Design review of a minibinder against a DinB family protein

The target was a DinB family protein from an Anaerolineae bacterium.

Target sequence: MQRPYIYLDTEADRTRLITDLGRIRSTVLNMIEVVPEAEWYTSRYHGWSLAAMLGHLNTVDNLAMLQIQVALLNIRPMIPLGLVNWSNGWMARIYQRRLVATSRQSIVKNEKRIADFILRLPVDRFSKAVYYPPFEQYTTVERVLQDYFVFHWQEHLQTMLRVEGIQQPPE

Starting binder sequence: MTEEEKEEYFKENLPLIEEAADDLIPLLKKLYGEAVKEAGLESILDFDSPEFRRMAIQVLIYVFLGPDSLKIYLKQ

This is the structural model for those sequences.
Amino acid sequence: MQRPYIYLDTEADRTRLITDLGRIRSTVLNMIEVVPEAEWYTSRYHGWSLAAMLGHLNTVDNLAMLQIQVALLNIRPMIPLGLVNWSNGWMARIYQRRLVATSRQSIVKNEKRIADFILRLPVDRFSKAVYYPPFEQYTTVERVLQDYFVFHWQEHLQTMLRVEGIQQPPE
Amino acid sequence: MTEEEKEEYFKENLPLIEEAADDLIPLLKKLYGEAVKEAGLESILDFDSPEFRRMAIQVLIYVFLGPDSLKIYLKQ
């Protein structure tokens, strides 16, 4: 199943992407209102708390920004899934309690940082190669931006909505 | 968050970051050690050095705790 990538050649295309990633982040952050505060730090999403999920999403955005920026400098190592799994394990441990307010603030700041980065990136940089570990292959900066900042968030959002019993229309 | 809350958050999590770094370094050595040797970079990228450990901790602070925590760490 292919992800619905768009080209980011024009300001309009980039603005559309930025609107989408912002809407997704707003919806994820609204789970803070949905989940009772007493339950923010207990297992909820297949072993992860709300706090851990928010911390994970924010940390992956930080990692993605670092990875993309060093890839623009032609530093593009393959990243084995074992290293990704290591990182996810430590995220869960580090983000138990005391991270919801911090994660909310960081997610909002990172959204602006990501949006500014996408708008300012010269078109010719979008074709640079970068490794995307979930697919175990190299792809382009253009696609990996969407993979990390839109589709990764969408997959976790779908999990959160399913667990909370919030239905999304299929079409 | 207040500056006091940021420092408390950093202090509470620093031991976990240090443990994560000590867990990470053997994994990096396993995954990339042969490539580093084959490229002749072993003297520059010494996974066993205290300098590499300090760099790993700084990276993990940035990634897991954020830039504010890294600033606090670097001021010490």

All structures and binding effects described here were computed, and none was measured.

The first variant, Glu12Arg + Leu16Phe + Tyr32Arg, sent predicted binding sharply downward from the starting design. Arg12 brought a positive charge close to the target's Arg97, which Phe16 also touched. Arg32 gave up the tyrosine's hydrogen bond to the backbone of target Met78 and found no steady partner. Repulsion and the missing bond may both have contributed, and the starting sequence remained the working design.

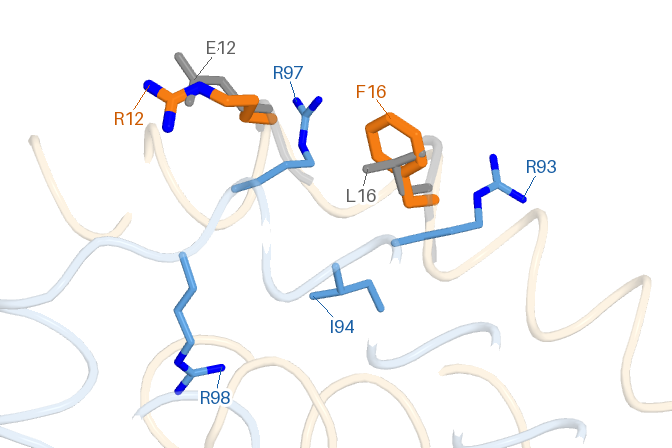
Leu16Phe and Glu12Arg near target Arg93, Ile94, Arg97 and Arg98, with old side chains in gray, new ones in orange and target residues in blue. These views use one predicted model apiece and draw its polar contacts as dashes; the text goes by what most predictions agree on, which may be fewer bonds.

With Met1Glu + Tyr9Glu + Leu24Phe, the modelled interaction gained strength. Tyr9, in the binder's first helix, had only grazed target Arg98. Glu9 formed a salt bridge with it, lay against Thr102 and hydrogen-bonded to the Leu99 backbone. Phe24 extended the leucine's contact with target Trp86 to Leu83, while Glu1 loosened the methionine's hold on Thr102. Binder Leu65 also gained contact with Arg98. Charge pairing and fuller hydrophobic packing were both plausible causes, and the three substitutions entered the working design together.

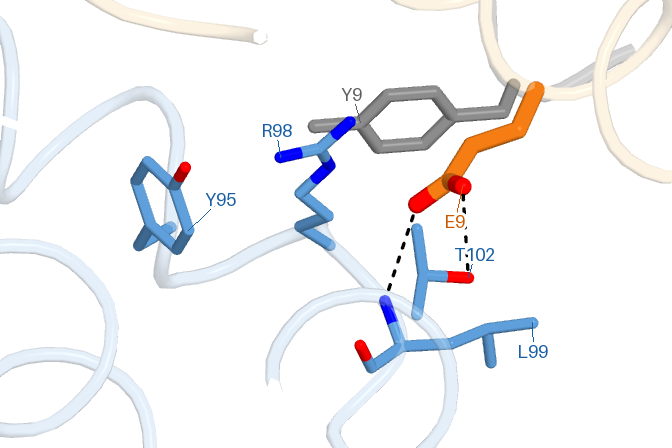
Tyr9Glu with target Tyr95, Arg98, Leu99 and Thr102.

For Phe24Asn against the working design, the predicted advantage went to the working design. Asn24 still met target Trp86 but no longer reached Leu83, which binder Leu28 now touched. A small polar amide was probably a poor match for this hydrophobic patch, and Phe24 stayed.

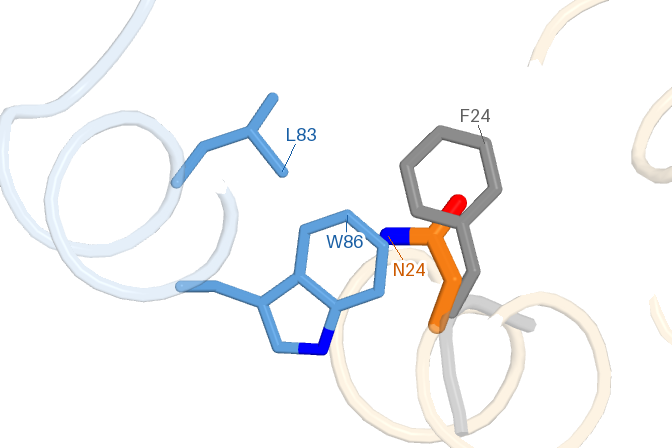
Phe24Asn beside target Leu83 and Trp86.

Glu9Tyr + Asp23Glu + Phe24Leu appeared unfavorable to binding in the prediction and was dropped. Tyr9 could hydrogen-bond to target Arg98 but could not replace the salt bridge, and Leu24 fell short of Leu83. Glu23 kept the aspartate's hydrogen bonds to target Trp86 and Trp90. Losing the charge pair was a reasonable explanation, though it was not tested separately.

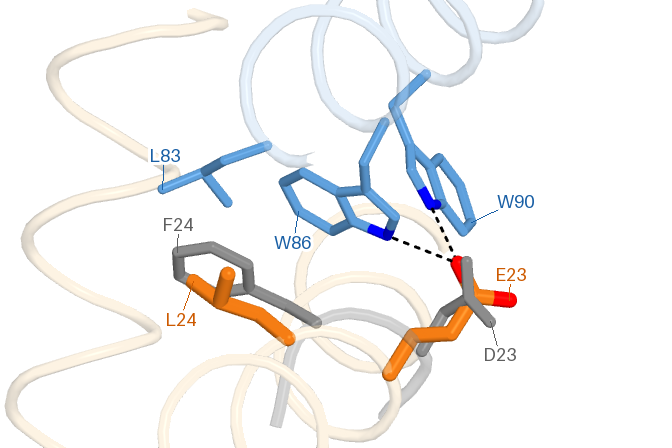
Asp23Glu and Phe24Leu with target Leu83, Trp86 and Trp90.

Glu12Tyr + Leu60Val + Leu65His gave what was predicted to be a poorer binder than the working design. Tyr12 kept a backbone hydrogen bond with target Arg97 and added packing there. In the binder's second helix, the shorter Val60 hardly reached target Trp86, and His65 stayed against Arg98 but lost the backbone hydrogen bond to it. These losses may have outweighed the gain, and nothing was carried forward.

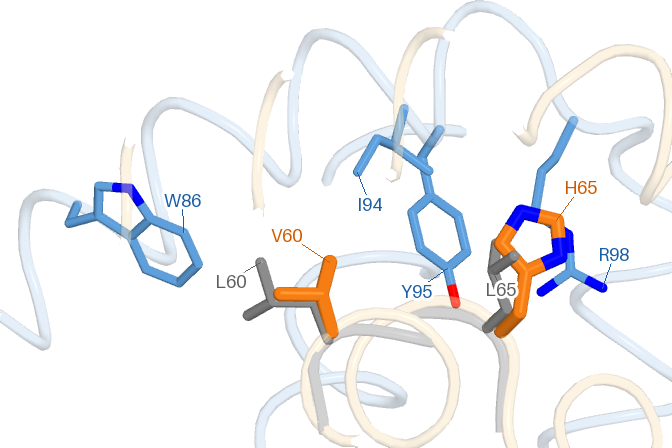
Leu65His and Leu60Val with target Trp86, Ile94, Tyr95 and Arg98.

Ser69Arg moved predicted binding upward. Ser69, in the binder's third helix, had only brushed target Arg98. The arginine placed a like charge near that residue, and binder Asp68 lost its packing against target Lys109. The contacts did not explain the improvement, but Arg69 joined the working design.

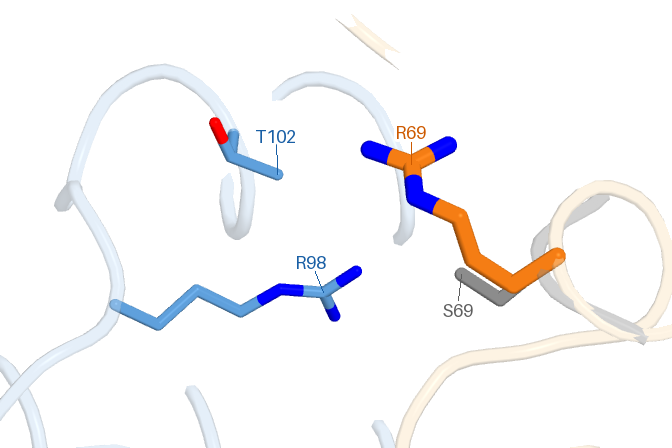
Ser69Arg near target Arg98 and Thr102.

With Ile17Gly, the computed interaction lost a great deal of strength. Ile17 had made only glancing contact with target Ile94, and glycine made no steady contact, so little changed directly at the interface. Glycine favors helices poorly and leaves a gap where a large side chain stood, so it may have unsettled the binder's first helix. Ile17 was retained.

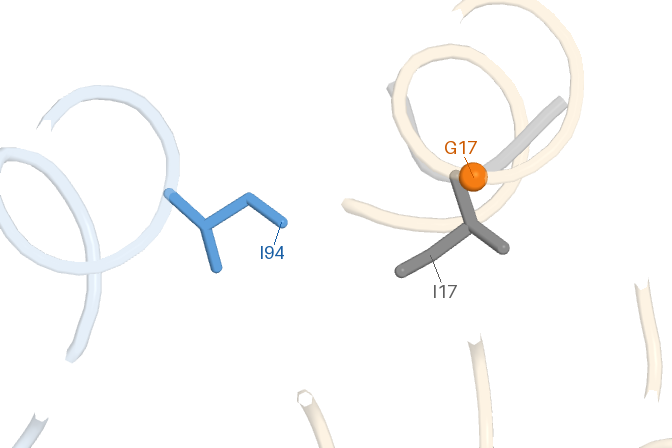
Ile17Gly beside target Ile94.

Leu27Arg against the working design was roughly a tie in predicted binding. Leu27 had rested on target Leu83 and Trp86. Arg27 kept only the Trp86 contact, while binder Tyr32 gained one with target Pro77. The long nonpolar stem of arginine may have stood in for leucine well enough. With no clear gain, Leu27 stayed.

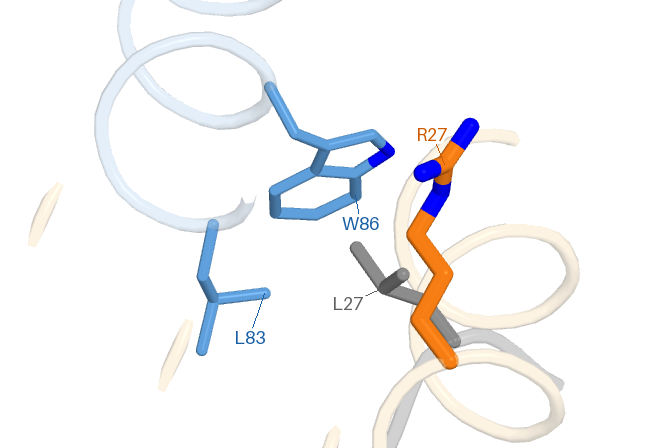
Leu27Arg with target Leu83 and Trp86.

In the model, Ala20Ser + Leu60Ile + Tyr62His seemed unfavorable to binding. Ser20 and Ile60 preserved their predecessors' contacts with target Trp90 and Trp86, respectively. Tyr62, however, had lain against target Asn62 and Leu66 and hydrogen-bonded to Arg113, and the shorter histidine held none of these. That was the most visible loss, although the combination left its share uncertain. The variant was set aside.

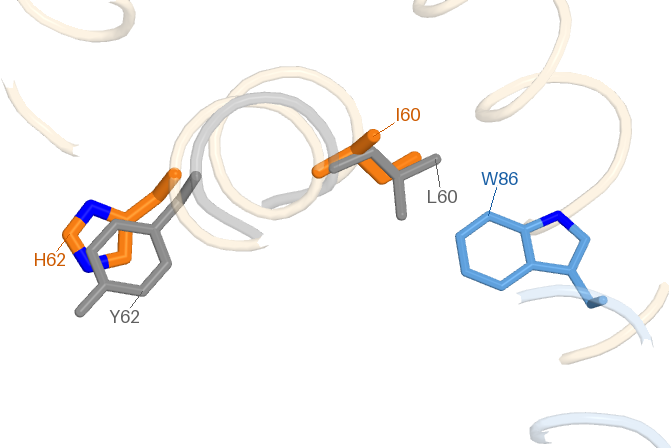
Tyr62His and Leu60Ile with target Trp86, the old binder laid onto the new pose.

Glu1Ala + Glu9Leu + Phe64Glu was expected to bind far more poorly than the working design and was not kept. The complex could not be placed with confidence, so its new contacts could not be read. Glu1 had hardly touched the target, but Glu9 had supplied the salt bridge to Arg98, and Phe64 had nestled among target Thr59, Ser87, Trp90, Met91 and Ile94. Removing the charge pair while putting a carboxylate into a largely hydrophobic pocket was a plausible cause.

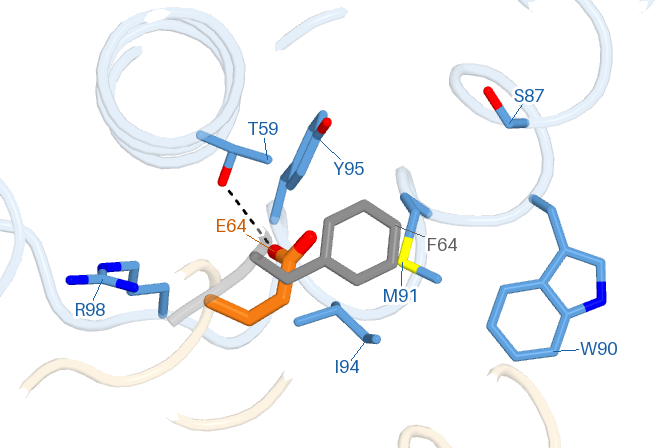
Phe64Glu with target Thr59, Ser87, Trp90, Met91, Ile94, Tyr95 and Arg98.

Phe24Leu alone moved predicted binding in no clear direction. Leu24 kept the contact with target Trp86, and binder Leu28 took over at Leu83. Asparagine had produced the same pattern but fared worse, suggesting that hydrophobic character mattered here more than an aromatic ring. It also pointed toward the other substitutions as the source of the earlier changes that accompanied Leu24Phe and its reversal. The working design kept Phe24.

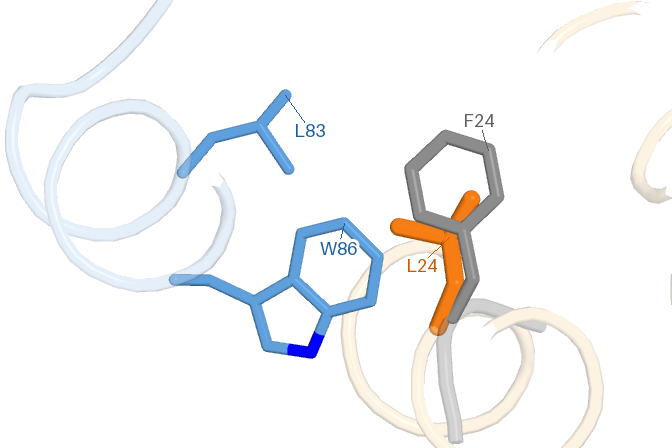
Phe24Leu beside target Leu83 and Trp86.

The modelled interaction of Leu16Gln + Leu27Ile + Phe64Val was much weaker than that of the working design. Gln16 traded leucine's packing against target Trp90, Arg93 and Ile94 for a hydrogen bond to Arg97, and Ile27 lost Leu83. Val64 reached only Met91 and Ile94, leaving Thr59, Ser87 and Trp90 behind. Binder Glu19 also lost its salt bridge to Arg93. Thinner hydrophobic coverage around Trp90 probably contributed, and the variant was discarded.

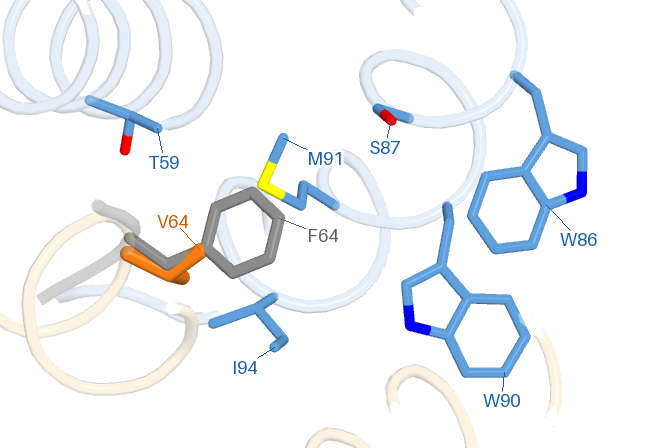
Phe64Val with target Thr59, Trp86, Ser87, Trp90, Met91 and Ile94.

Leu60Met and the working design came out about even in predicted binding. Methionine lay against target Trp86 as leucine had, consistent with a position that accepts a flexible hydrophobic side chain of similar size. Leu60 remained.

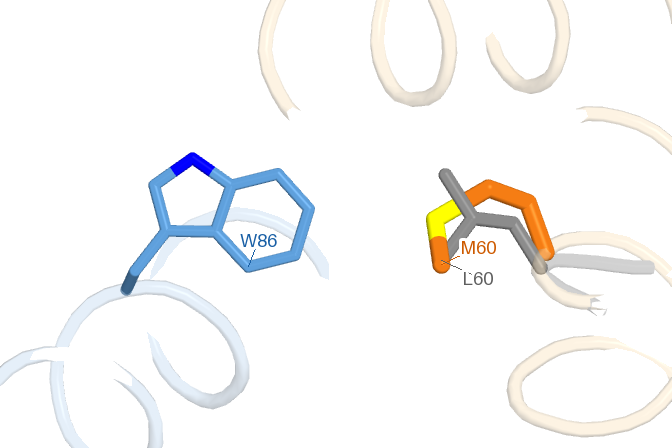
Leu60Met beside target Trp86.

Glu1Ala + Glu19Gln + Leu31Phe appeared strongly unfavorable to computed binding. Ala1, like Glu1, only skimmed the target. Gln19 stayed against target Trp90 but, being neutral, lost the salt bridge to Arg93. Phe31 spread beyond leucine's contact with target Pro80 to Gly82 and Leu83. The missing charge pair or the added bulk could have been responsible, and none of the substitutions was adopted.

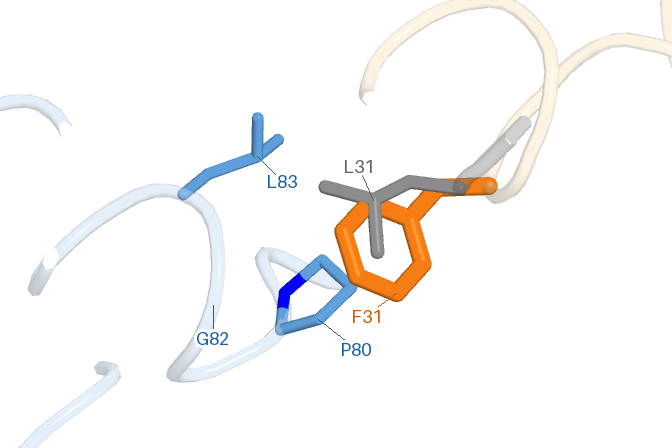
Leu31Phe with target Pro80, Gly82 and Leu83.

Leu16Gln + Glu19Asp + Ala20Leu gave a much poorer predicted binder. Gln16 again left the target's Trp90, Arg93 and Ile94 for Arg97. Asp19 kept its charge but lost the salt bridge to Arg93 and most of its contact with Trp90, perhaps because it was too short. Leu20 added Trp86 to alanine's contact with Trp90, yet binder Leu60 lost Trp86, which hinted at crowding. The working design was unchanged.

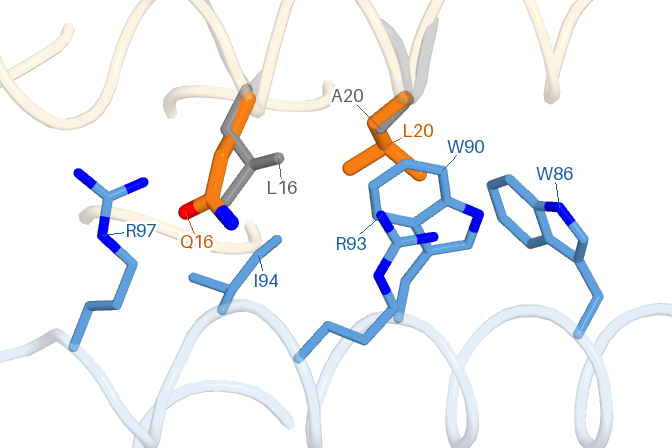
Leu16Gln and Ala20Leu with target Trp86, Trp90, Arg93, Ile94 and Arg97.

Asp23Tyr + Phe24Gln + Phe64Glu drove predicted binding steeply downward. Tyr23 touched target Trp86 but gave up the hydrogen bonds to it and to Trp90. Gln24 exchanged packing against Leu83 and Trp86 for a hydrogen bond to Ser87. Glu64 hydrogen-bonded to Thr59 and still touched Met91, but lost Ser87, Trp90 and Ile94. The new polar bonds apparently could not replace what was lost around the tryptophans, and the variant was not carried forward.

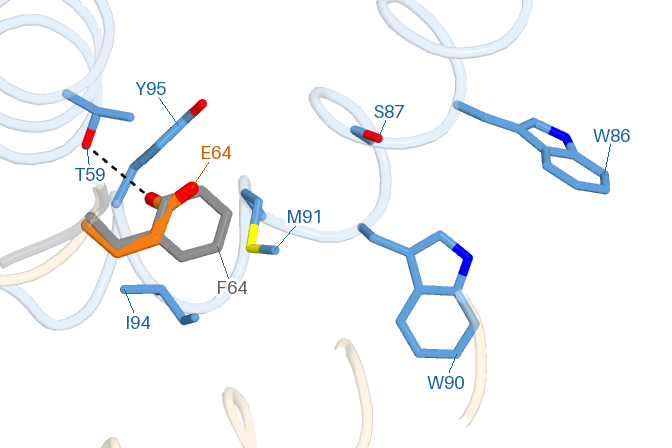
Phe64Glu with target Thr59, Trp86, Ser87, Trp90, Met91, Ile94 and Tyr95.

The best design overall carried Met1Glu + Tyr9Glu + Leu24Phe + Ser69Arg. It was predicted to bind better than the starting design, with a confidently modelled interface.

Final binder sequence: ETEEEKEEEFKENLPLIEEAADDFIPLLKKLYGEAVKEAGLESILDFDSPEFRRMAIQVLIYVFLGPDRLKIYLKQ

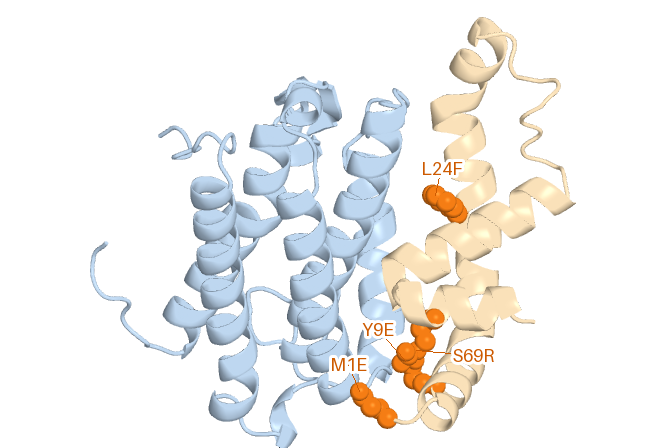
The final complex, with the target in pale blue, the binder in pale orange and the side chains that differ from the start as orange spheres.

The predictions favored a binder that covered the target's helical patch of Leu83, Trp86, Trp90, Met91 and Ile94 with hydrophobic side chains. Binder Phe64 made the broadest contact, supported by Leu16 and a small Ala20. Every variant that replaced Phe64 or Leu16 fared far worse, though always alongside other substitutions. Position 24 accepted phenylalanine or leucine, position 60 accepted leucine or methionine, and position 27 tolerated even arginine. Ile17 mattered despite its slight contact, possibly by supporting the fold.

Around that patch, the predictions favored glutamates at binder positions 9 and 19 to pair with target Arg98 and Arg93, and an acidic residue at 23 to hydrogen-bond with Trp86 and Trp90. The best design also kept Tyr32 for the target's Met78 backbone and Tyr62 for Arg113. These preferences rested on combined substitutions, whereas Arg69 helped on its own, for reasons that remained unclear. The changes to avoid, on the computed evidence, were glycine at 17, a polar residue at 24 and, less certainly, polar or smaller residues at 16 and 64 or the loss of either glutamate's salt bridge.